User: A methionine on one helix of my target touches both chains of an antibody Fv design. The target is a winged helix-turn-helix transcriptional regulator from Oceanipulchritudo coccoides.

Target sequence: MMRLLSHPERLKILCHLGVEGELNVGEILKRIPLSGSALSQHLAKLRKEGLVQTRKDRQTIYYRVGREDVMEILATLHGLYCEN

Starting Fv: VH: QVQLVQSGAEVKKPGSSVKVSCKASGGTFSKFVIGWVRQAPGQGLEWVGSVRARVGTANYARKFQGRVTITADKSSNIAYMELTSLRFEDTAVYYCARETNPYDSSGNFPVQLVMDVWGQGTTVTVSS VL: QSALTQPPSASGSPGQSVTISCTGTYNDVRKYKYISWYQQHAGKVPKLMIFENSNRASGVPDRFSGSKSGNTASLTVSGLQAEDEADYYCSSSANLIRPTVFGGGTKLTVL

Predicted structure:
């Protein structure tokens, strides 16, 4: 968990997913100033650690928070890190 | 099986305070989010706020900020809602409920909190 | 006031279908992405019926169905029965981070 918080952009991705439920890559890019390749790298790391999960709808991949402990951390820390 | 049992009815004067308790049995209380919902006579459901029992973090509806305090005591498995500076319009049934993320049949991690277990309600009457 | 708008009443005859709407009052449809529905009989506590727009809670008959299009969610009760007469509330609660909101409620009458 602590290694995942070492990069503020991954925390911002998790915050947006936590607040909005489910987002595709295009929607995340509208919310966070990252390149598509940088976002893809962050999403791959988050998925590998199980912090996000995916759902495919036709050709679109949607991301959501994949663990209850991640949601609990986001709820606890949201005023400092999530800015919603 | 999770159950929520609330404290008894209260009659209060305007300007006073009320503290309603909600005792949980079953499950693991430290993992619960306890929400509070009120219903004035003949009216709809109104969310007051919630508390995460593990760390005690509370979230309140804007209408109640400054007048409500919601807490959880992990040692007793009791959540509390205290409402201060009571007014006539605070007359209502106050419910506690467990807020949770129910899993669907496909096993996807859920993205919505819902209230799946409700206490029996506590009637608070504000009259002079 | 509530940010979720429901009609105050709805009615149908036994065996028919009735649809209850729930519309968000904000412009951002993403703030009302996931809608749940609660049933409350007179003098009883609310009961969860639908979550995440269309998922039935355990023990809820499949004649209750939910859907959502844009900023409007719908609860449809098919094969209407006398026991379906109750108040119905939509609710939006995205997760642990966002506050819970209830609609104003709809009294469903079975004629």
């Amino acid at each position: 968990m602590m290694r995942l918080l070492s990069h503020p952009e991954r925390l911002k991705i998790l915050c947006h997913l936590g607040v909005e439920g489910e987002l595709n890559v295009g929607e995340i890019l509208k919310r966070i100033p990252l390149s598509g390749s940088a976002l893809s790298q962050h999403l791959a790391k988050l998925r590998k650690e199980g912090l996000v999960q995916t759902r495919k709808d036709r050709q679109t991949i949607y991301y959501r928070v994949g663990r209850e402990d991640v949601m609990e951390i986001l709820a606890t820390l949201h005023g400092l890190y999530c800015e919603n | 099986q999770v159950q929520l049992v609330q404290s008894g009815a209260e009659v209060k004067k305007p300007g006073s305070s009320v503290k309603v308790s909600c005792k949980a049995s079953g499950g693991t209380f430290s993992k619960f989010v306890i929400g509070w919902v009120r219903q004035a006579p003949g009216q709809g459901l109104e969310w007051v706020g919630s508390v995460r029992a593990r760390v005690g973090t509370a979230n309140y509806a804007r209408k109640f900020q400054g007048r409500v305090t919601i807490t959880a005591d992990k040692s007793s498995n009791i959540a509390y809602m205290e409402l201060t500076s009571l007014r006539f319009e605070d007359t209502a049934v106050y419910y506690c409920a467990r807020e949770t993320n129910p899993y669907d049949s496909s096993g996807n991690f859920p993205v919505q909190l819902v209230m799946d277990v409700w206490g029996q309600g506590t009637t608070v009457t504000v009259s002079s | 006031q509530s940010a979720l708008t429901q009609p105050p009443s709805a009615s149908g005859s036994p065996g028919q279908s009735v649809t209850i709407s729930c519309t968000g009052t904000y412009n951002d449809v993403r703030k009302y992405k996931y809608i749940s529905w609660y049933q409350q009989h007179a003098g009883k506590v609310p009961k969860l019926m639908i979550f995440e727009n269309s998922n039935r809670a355990s023990g809820v008959p499949d004649r209750f169905s939910g859907s959502k299009s844009g900023n409007t969610a719908s609860l449809t009760v098919s094969g209407l029965q006398a026991e379906d007469e109750a108040d119905y509330y939509c609710s939006s609660s995205a997760n642990l981070i966002r506050p819970t909101v209830f609609g104003g409620g709809t009294k469903l009458t079975v004629l």

How does the design sit around that methionine?

Model: Numbering sequentially along each chain, it is Met71, contacted by heavy-chain CDR-H3 and light-chain CDR-L3. Light-chain CDR-L1 meets the target's Glu20–Glu22 stretch, and heavy-chain Arg54 forms a salt bridge with target Glu72. All structures and effects here are computed predictions of the interface, not measurements. Each candidate is built on and compared with the reference, the best design so far.

User: What does light-chain Glu52→Tyr/Asn95→Ser do? Glu52, in CDR-L2, grazes target Arg64. Asn95, in CDR-L3, hydrogen-bonds to the backbone of target Gly18 and Val19 and rests on Met71.

Model: The predicted effect is negative. No reliable binding mode emerges, so neither replacement can be singled out.

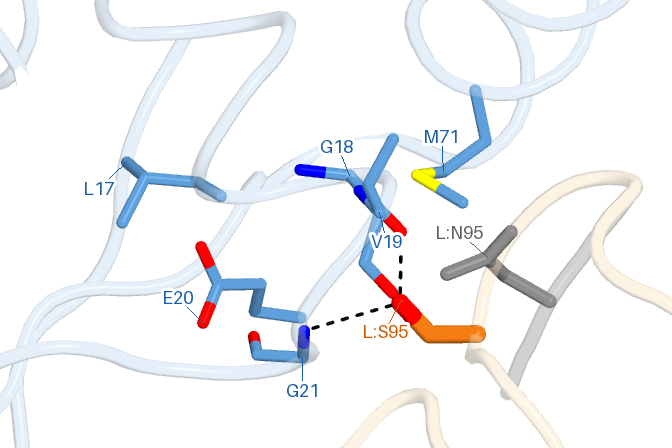
Light-chain Asn95→Ser near target Gly18, Val19 and Met71, with the old side chain gray, the new one orange and target residues blue. In every panel, a dashed line is a polar contact in that particular model; only those that persist from model to model count as bonds in the text.

User: And heavy-chain Phe109→Asn with light-chain Glu52→Trp? Phe109, in CDR-H3, makes backbone hydrogen bonds with target Gln53 and Arg64 and lies against Val65 through Glu68 and Met71.

Model: This also has a negative predicted effect, with the docking uncertain. Small, polar asparagine may be unable to cover the surface the ring does.

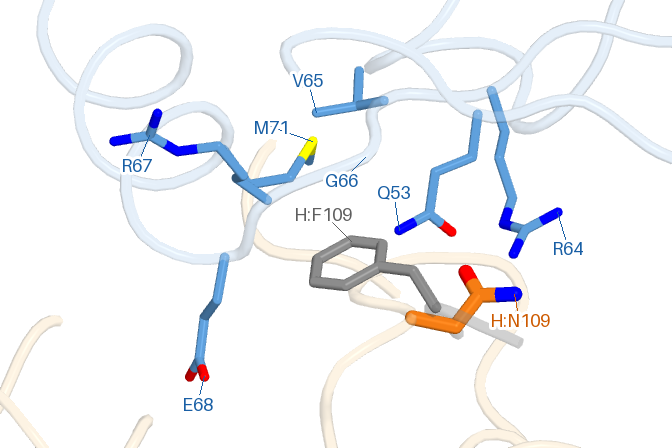
Heavy-chain Phe109→Asn beside target Gln53, Arg64 and Met71.

User: What about light-chain Tyr34→Lys/Asn95→Phe? Tyr34, in CDR-L1, rests on target Gly21 and hydrogen-bonds to Glu22's backbone.

Model: The prediction is negative, again without a dependable pose. Losing the ring over Gly21 or crowding position 95 could be responsible.

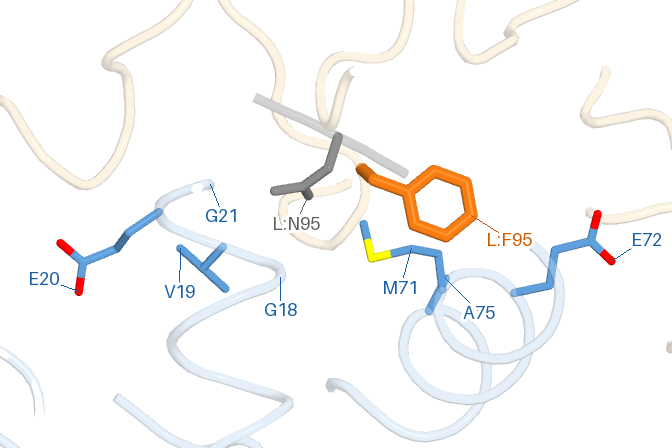
Light-chain Asn95→Phe near target Gly18, Val19 and Met71.

User: Take heavy-chain Asn101→Arg with light-chain Tyr34→Phe. Asn101, in CDR-H3, has no lasting target contact.

Model: The predicted effect is positive, and this candidate becomes the reference. Arg101 lies against target Glu68 and forms a salt bridge with it. Phe34 gives up the hydrogen bond but covers target Gly21 and Glu22. The new charge pair is a plausible reason, though the replacements come together.

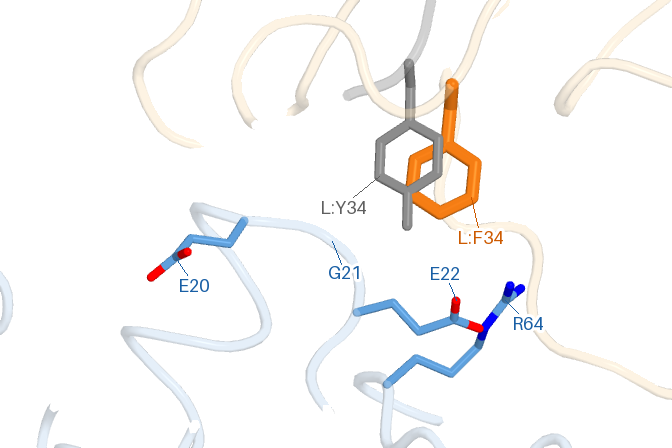
Light-chain Tyr34→Phe beside target Gly21 and Glu22.

User: How does light-chain Arg30→Tyr/Asn95→Val/Leu96→Trp/Arg98→Met fare? Arg30, in CDR-L1, pairs with target Glu20 but sits near the like-charged Arg31. Asn95 now only brushes target Gly18 and Met71, and Arg98 brushes Val19. Leu96 contacts target Gly18, Val19, Met71, Leu74 and Ala75.

Model: The predicted effect is neutral, so the reference stays. Tyr30 meets target Val19 and Glu20, Val95 covers Gly18, Val19 and Met71, and Trp96 shifts toward His78. Met98 has no stable contact. Light-chain Lys33 gains a salt bridge to target Glu27, perhaps offsetting the one lost.

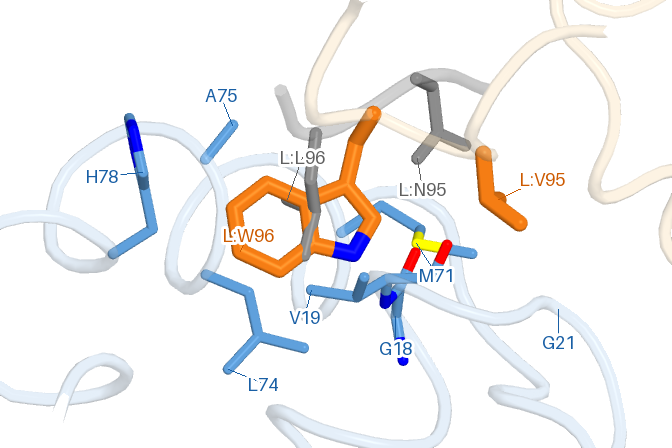
Light-chain Leu96→Trp/Asn95→Val among target Val19, Met71, Leu74 and His78.

User: And light-chain Arg30→Trp/Leu96→Asp, at two of those same positions?

Model: Little changes in the prediction. Trp30 rests on target Val19, while Asp96 only skims Ala75. Other contacts may compensate: heavy-chain Arg52 reaches target Glu72, and light-chain Lys33 and Asn95 engage target Glu27 and Gly18.

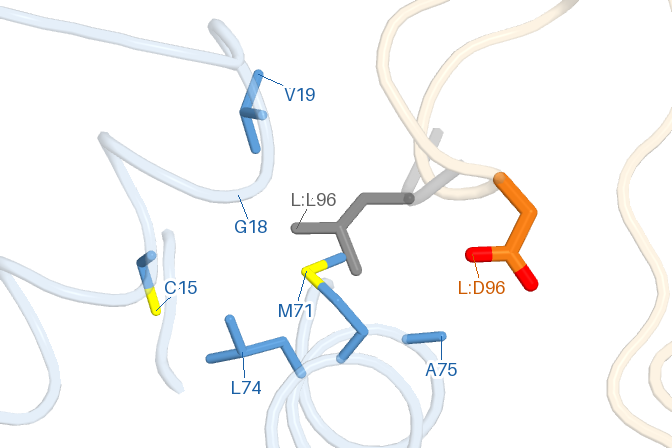
Light-chain Leu96→Asp near target Met71, Leu74 and Ala75.

User: What of heavy-chain Arg101→His/Phe109→Tyr? Both original residues touch target Glu68.

Model: Here the predicted effect is negative, and no convincing pose forms. Histidine, shorter and mostly uncharged, probably cannot keep the salt bridge, and tyrosine's hydroxyl may fit poorly.

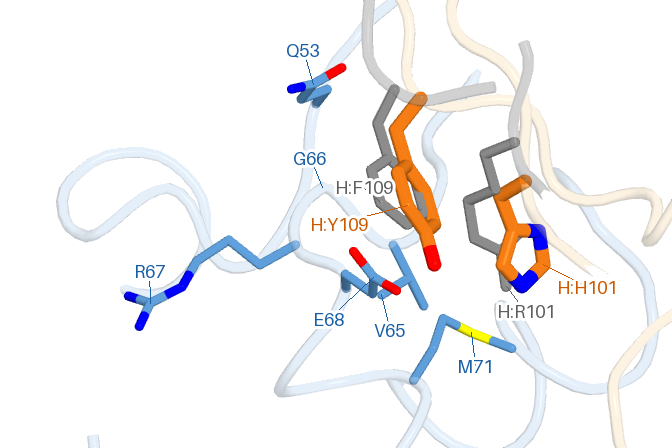
Heavy-chain Arg101→His/Phe109→Tyr near target Gln53, Glu68 and Met71.

User: Consider heavy-chain Asn108→His with light-chain Leu96→Trp. Asn108, in CDR-H3, grazes target Gln53.

Model: It comes out neutral in the prediction. His108 hydrogen-bonds to target Arg64, while Trp96 keeps Met71, Leu74 and Ala75 but leaves Gly18 and Val19. Gains and losses may cancel.

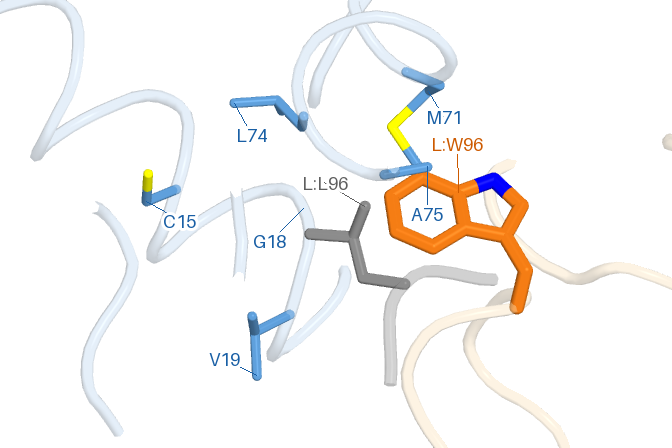
Light-chain Leu96→Trp beside target Met71, Leu74 and Ala75.

User: What happens with heavy-chain Arg101→Asp/Tyr103→Ile/Val111→Thr and light-chain Glu52→Trp? Besides Arg101's salt bridge, Tyr103 brushes target Glu68, Val111 contacts Gly21 and Arg64, and Glu52 now pairs with Arg64.

Model: The predicted effect is strongly negative, with no trustworthy pose. Likely causes are the removal of both charge pairs and an acid placed near target Glu68.

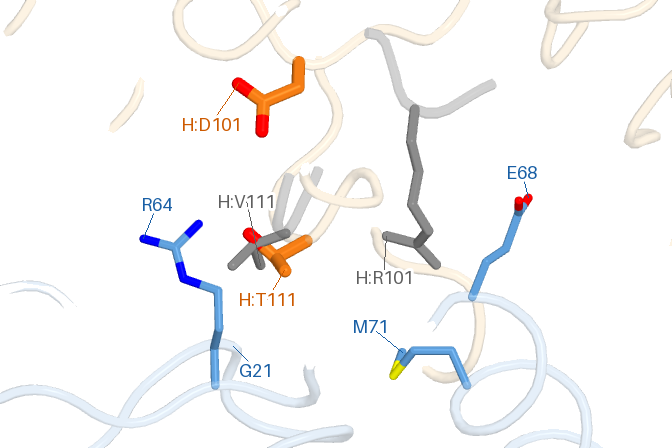
Heavy-chain Arg101→Asp/Val111→Thr near target Gly21, Arg64 and Glu68.

User: And heavy-chain Ala53→Val with light-chain Asn55→Lys/Ala94→Asp/Arg98→Tyr? Ala53 in CDR-H2, Asn55 in CDR-L2 and Ala94 in CDR-L3 lack stable contacts, and Arg98 skims target Val19.

Model: A positive predicted effect makes this the reference. Asp94 and light-chain Tyr32 settle on target Val19, and light-chain Lys33 gains a backbone hydrogen bond with target Glu20 and a salt bridge with Glu27. Val53 and Tyr98 hold no contact, and Lys55 sits near the like-charged target Arg64. A better-seated CDR-L1 may outweigh that repulsion and some lost contacts.

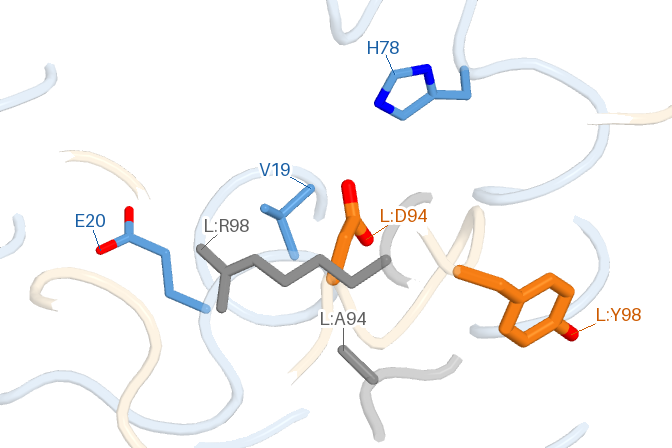
Light-chain Ala94→Asp/Arg98→Tyr near target Val19, Glu20 and His78.

User: What about light-chain Ile97→Gly/Pro99→Leu, in CDR-L3? Ile97 rests on target His78, and Pro99 makes no consistent contact.

Model: The predicted effect is positive, and both replacements carry forward. Neither new residue steadily touches the target, so direct contacts don't explain it. Added flexibility may let the loop resettle: light-chain Asn95 gains a hydrogen bond to target Gly18 and Leu96 regains Ala75, while some contacts with Gly18 and Val19 go.

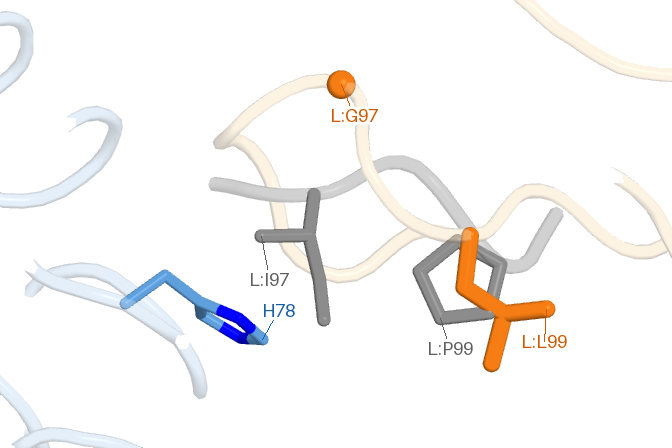
Light-chain Ile97→Gly/Pro99→Leu near target His78.

User: Now take heavy-chain Gly107→Ile with light-chain Phe34→Leu. Gly107, in CDR-H3, grazes target Gln53, and Phe34 covers Gly21 and Glu22.

Model: The prediction turns strongly negative. Leu34 keeps those contacts and Ile107 skims target Arg64. However, heavy-chain Arg101 stops lying against target Glu68, and Phe109 loses its hydrogen bond with Arg64. A branched residue in place of glycine may distort CDR-H3.

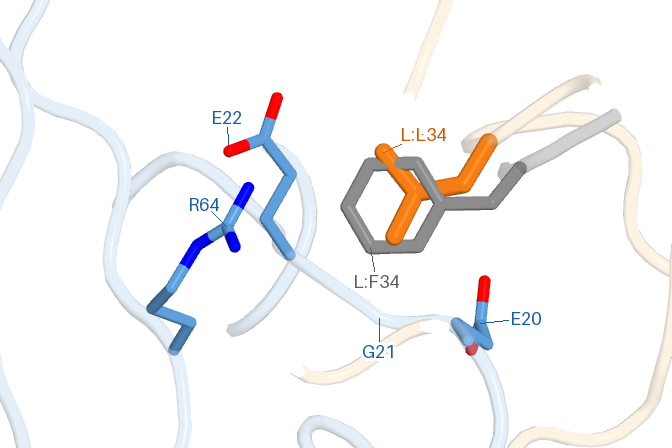
Light-chain Phe34→Leu beside target Gly21 and Glu22.

User: How about heavy-chain Arg101→His with light-chain Glu52→Lys? They form salt bridges with target Glu68 and Arg64 respectively, and Arg101 now touches Met71 too.

Model: That has a large negative predicted effect. His101 loses hold of the target, Lys52 lands near the like-charged target Arg55, and heavy-chain Phe109 loses target Gln53 and Val65. Breaking both charge pairs probably unseats the binder.

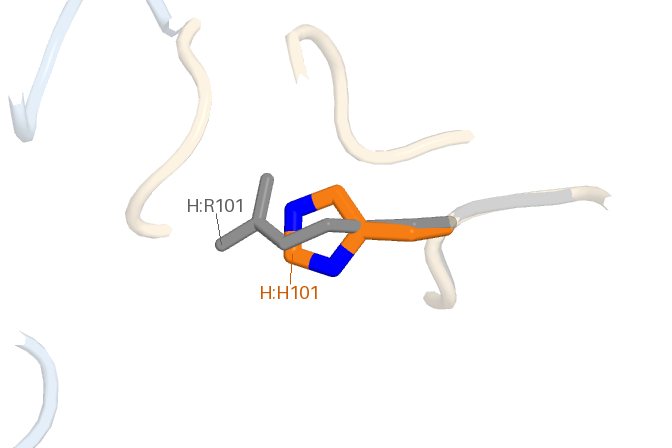
Heavy-chain Arg101→His, with the old binder laid onto the new pose and no target residue close enough to draw.

User: And light-chain Phe34→Lys/Tyr98→His? Phe34 still covers target Gly21 and Glu22. Tyr98 now lies on target Ala75 and His78, hydrogen-bonding to Ala75's backbone.

Model: The predicted effect is strongly negative. His98 preserves its contacts, which casts suspicion on Lys34. It pairs with target Glu22 but approaches the positive Arg64 and no longer covers Gly21. A flat ring seems to suit the exposed backbone at that glycine better.

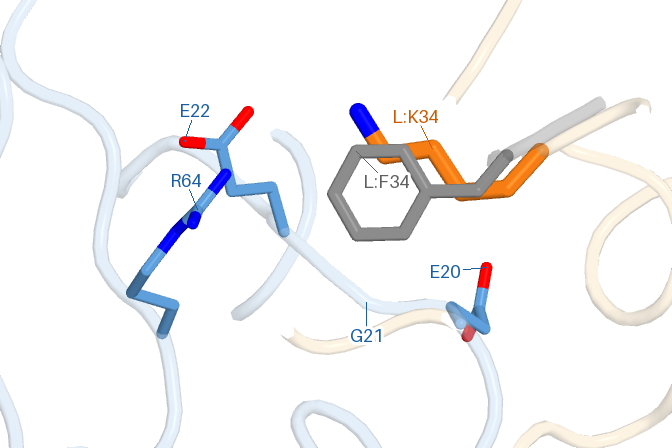
Light-chain Phe34→Lys near target Gly21, Glu22 and Arg64.

User: What follows from heavy-chain Arg101→Ile/Asn108→Asp/Phe109→Tyr with light-chain Asp94→Asn? Arg101 and Phe109 keep their contacts around target Glu68, Asn108 now hydrogen-bonds to Gln53, and Asp94 brushes Gly18, Val19 and His78.

Model: A strongly negative effect is predicted, and the docking becomes unreliable. Isoleucine cannot pair with target Glu68, but the other replacements may also contribute.

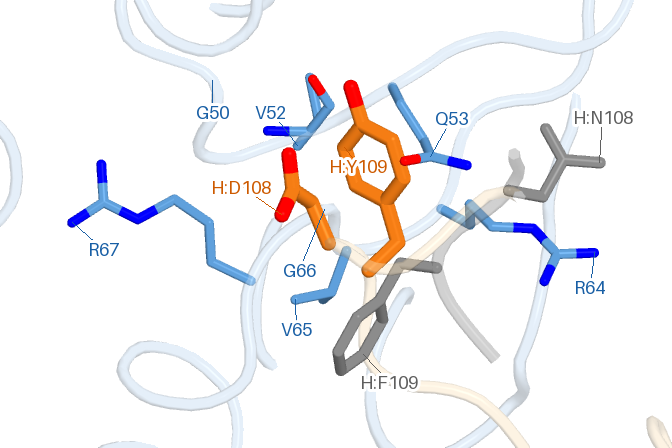
Heavy-chain Asn108→Asp/Phe109→Tyr near target Gln53 and Arg64, with the variant laid onto the earlier design's pose.

User: What about heavy-chain Phe109→His with light-chain Leu96→Phe? Phe109 spans target Val65 through Glu68 and Met71, and Leu96 contacts Met71, Leu74, Ala75 and His78.

Model: Its predicted effect is strongly negative. His109 keeps the backbone hydrogen bonds and adds one to target Glu68, but loses Val65 and Met71. Phe96 extends to target Gly18 and Val19. Since position 96 accepts other residues, the lost hydrophobic contact at 109 is the likelier cause.

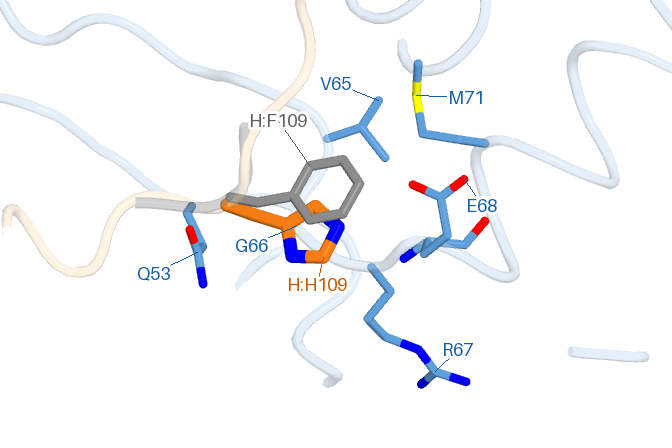
Heavy-chain Phe109→His beside target Val65, Glu68 and Met71.

User: And light-chain Ser93→Asn/Tyr98→Phe? Ser93, in CDR-L3, grazes target Val19, while Tyr98 has its hydrogen bond to Ala75 and contact with His78.

Model: The predicted effect is positive, giving a new reference. Asn93 still only skims target Val19, and Phe98 stays on Ala75 and His78 without the hydrogen bond. The contacts don't explain the gain.

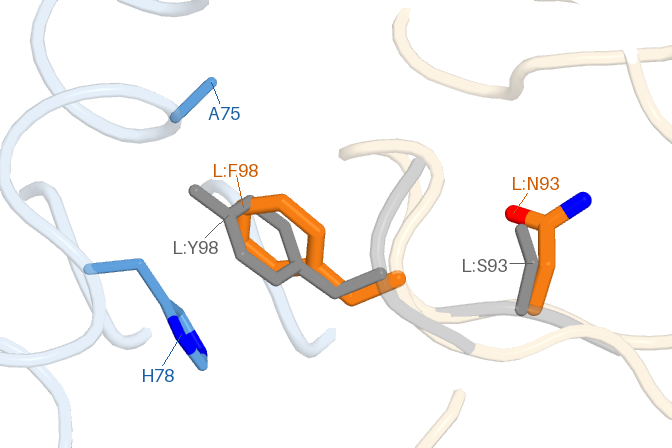
Light-chain Ser93→Asn/Tyr98→Phe near target Ala75 and His78.

User: Which design is best overall?

Model: That one, predicted to be far better than the start, with a confidently modelled interface. It carries heavy-chain Ala53→Val/Asn101→Arg and light-chain Tyr34→Phe/Asn55→Lys/Ser93→Asn/Ala94→Asp/Ile97→Gly/Arg98→Phe/Pro99→Leu.

Final Fv: VH: QVQLVQSGAEVKKPGSSVKVSCKASGGTFSKFVIGWVRQAPGQGLEWVGSVRVRVGTANYARKFQGRVTITADKSSNIAYMELTSLRFEDTAVYYCARETRPYDSSGNFPVQLVMDVWGQGTTVTVSS VL: QSALTQPPSASGSPGQSVTISCTGTYNDVRKYKFISWYQQHAGKVPKLMIFENSKRASGVPDRFSGSKSGNTASLTVSGLQAEDEADYYCSSNDNLGFLTVFGGGTKLTVL

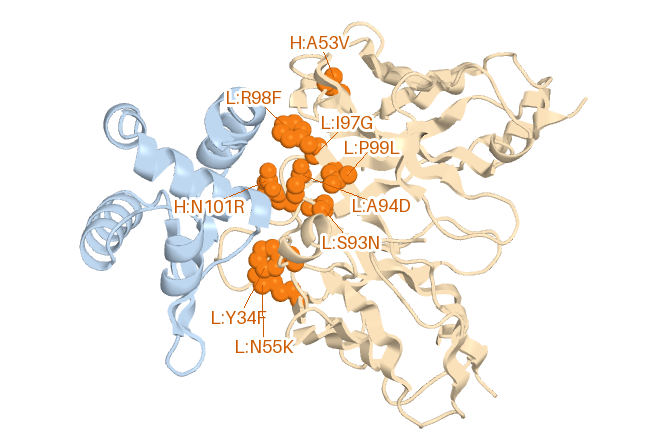
The final complex, with the target pale blue, the binder pale orange and side chains that differ from the start as orange spheres.

User: What does this target want from a binder?

Model: Every candidate combines replacements, so individual roles are inferred. The predictions favor phenylalanine at heavy-chain 109, reaching target Val65 and Met71 while backbone hydrogen bonds hold Gln53 and Arg64. They also favor complementary charges: heavy-chain Arg101 against target Glu68, heavy-chain Arg52 and Arg54 against Glu72, light-chain Glu52 against Arg64, and light-chain Lys33 against Glu27.

An aromatic ring suits light-chain 34, over target Gly21, and light-chain 98, on Ala75 and His78. Light-chain Asn95 hydrogen-bonds to the backbone of target Gly18 and Val19, though one candidate tolerates valine there. Light-chain 30 and 96 appear more forgiving, and Gly97 with Leu99 is favored without direct contact.

The predictions argue against polar residues or tyrosine at heavy-chain 109, bulk at heavy-chain 107, lysine or leucine at light-chain 34, and giving up the charge at heavy-chain 101 or light-chain 52.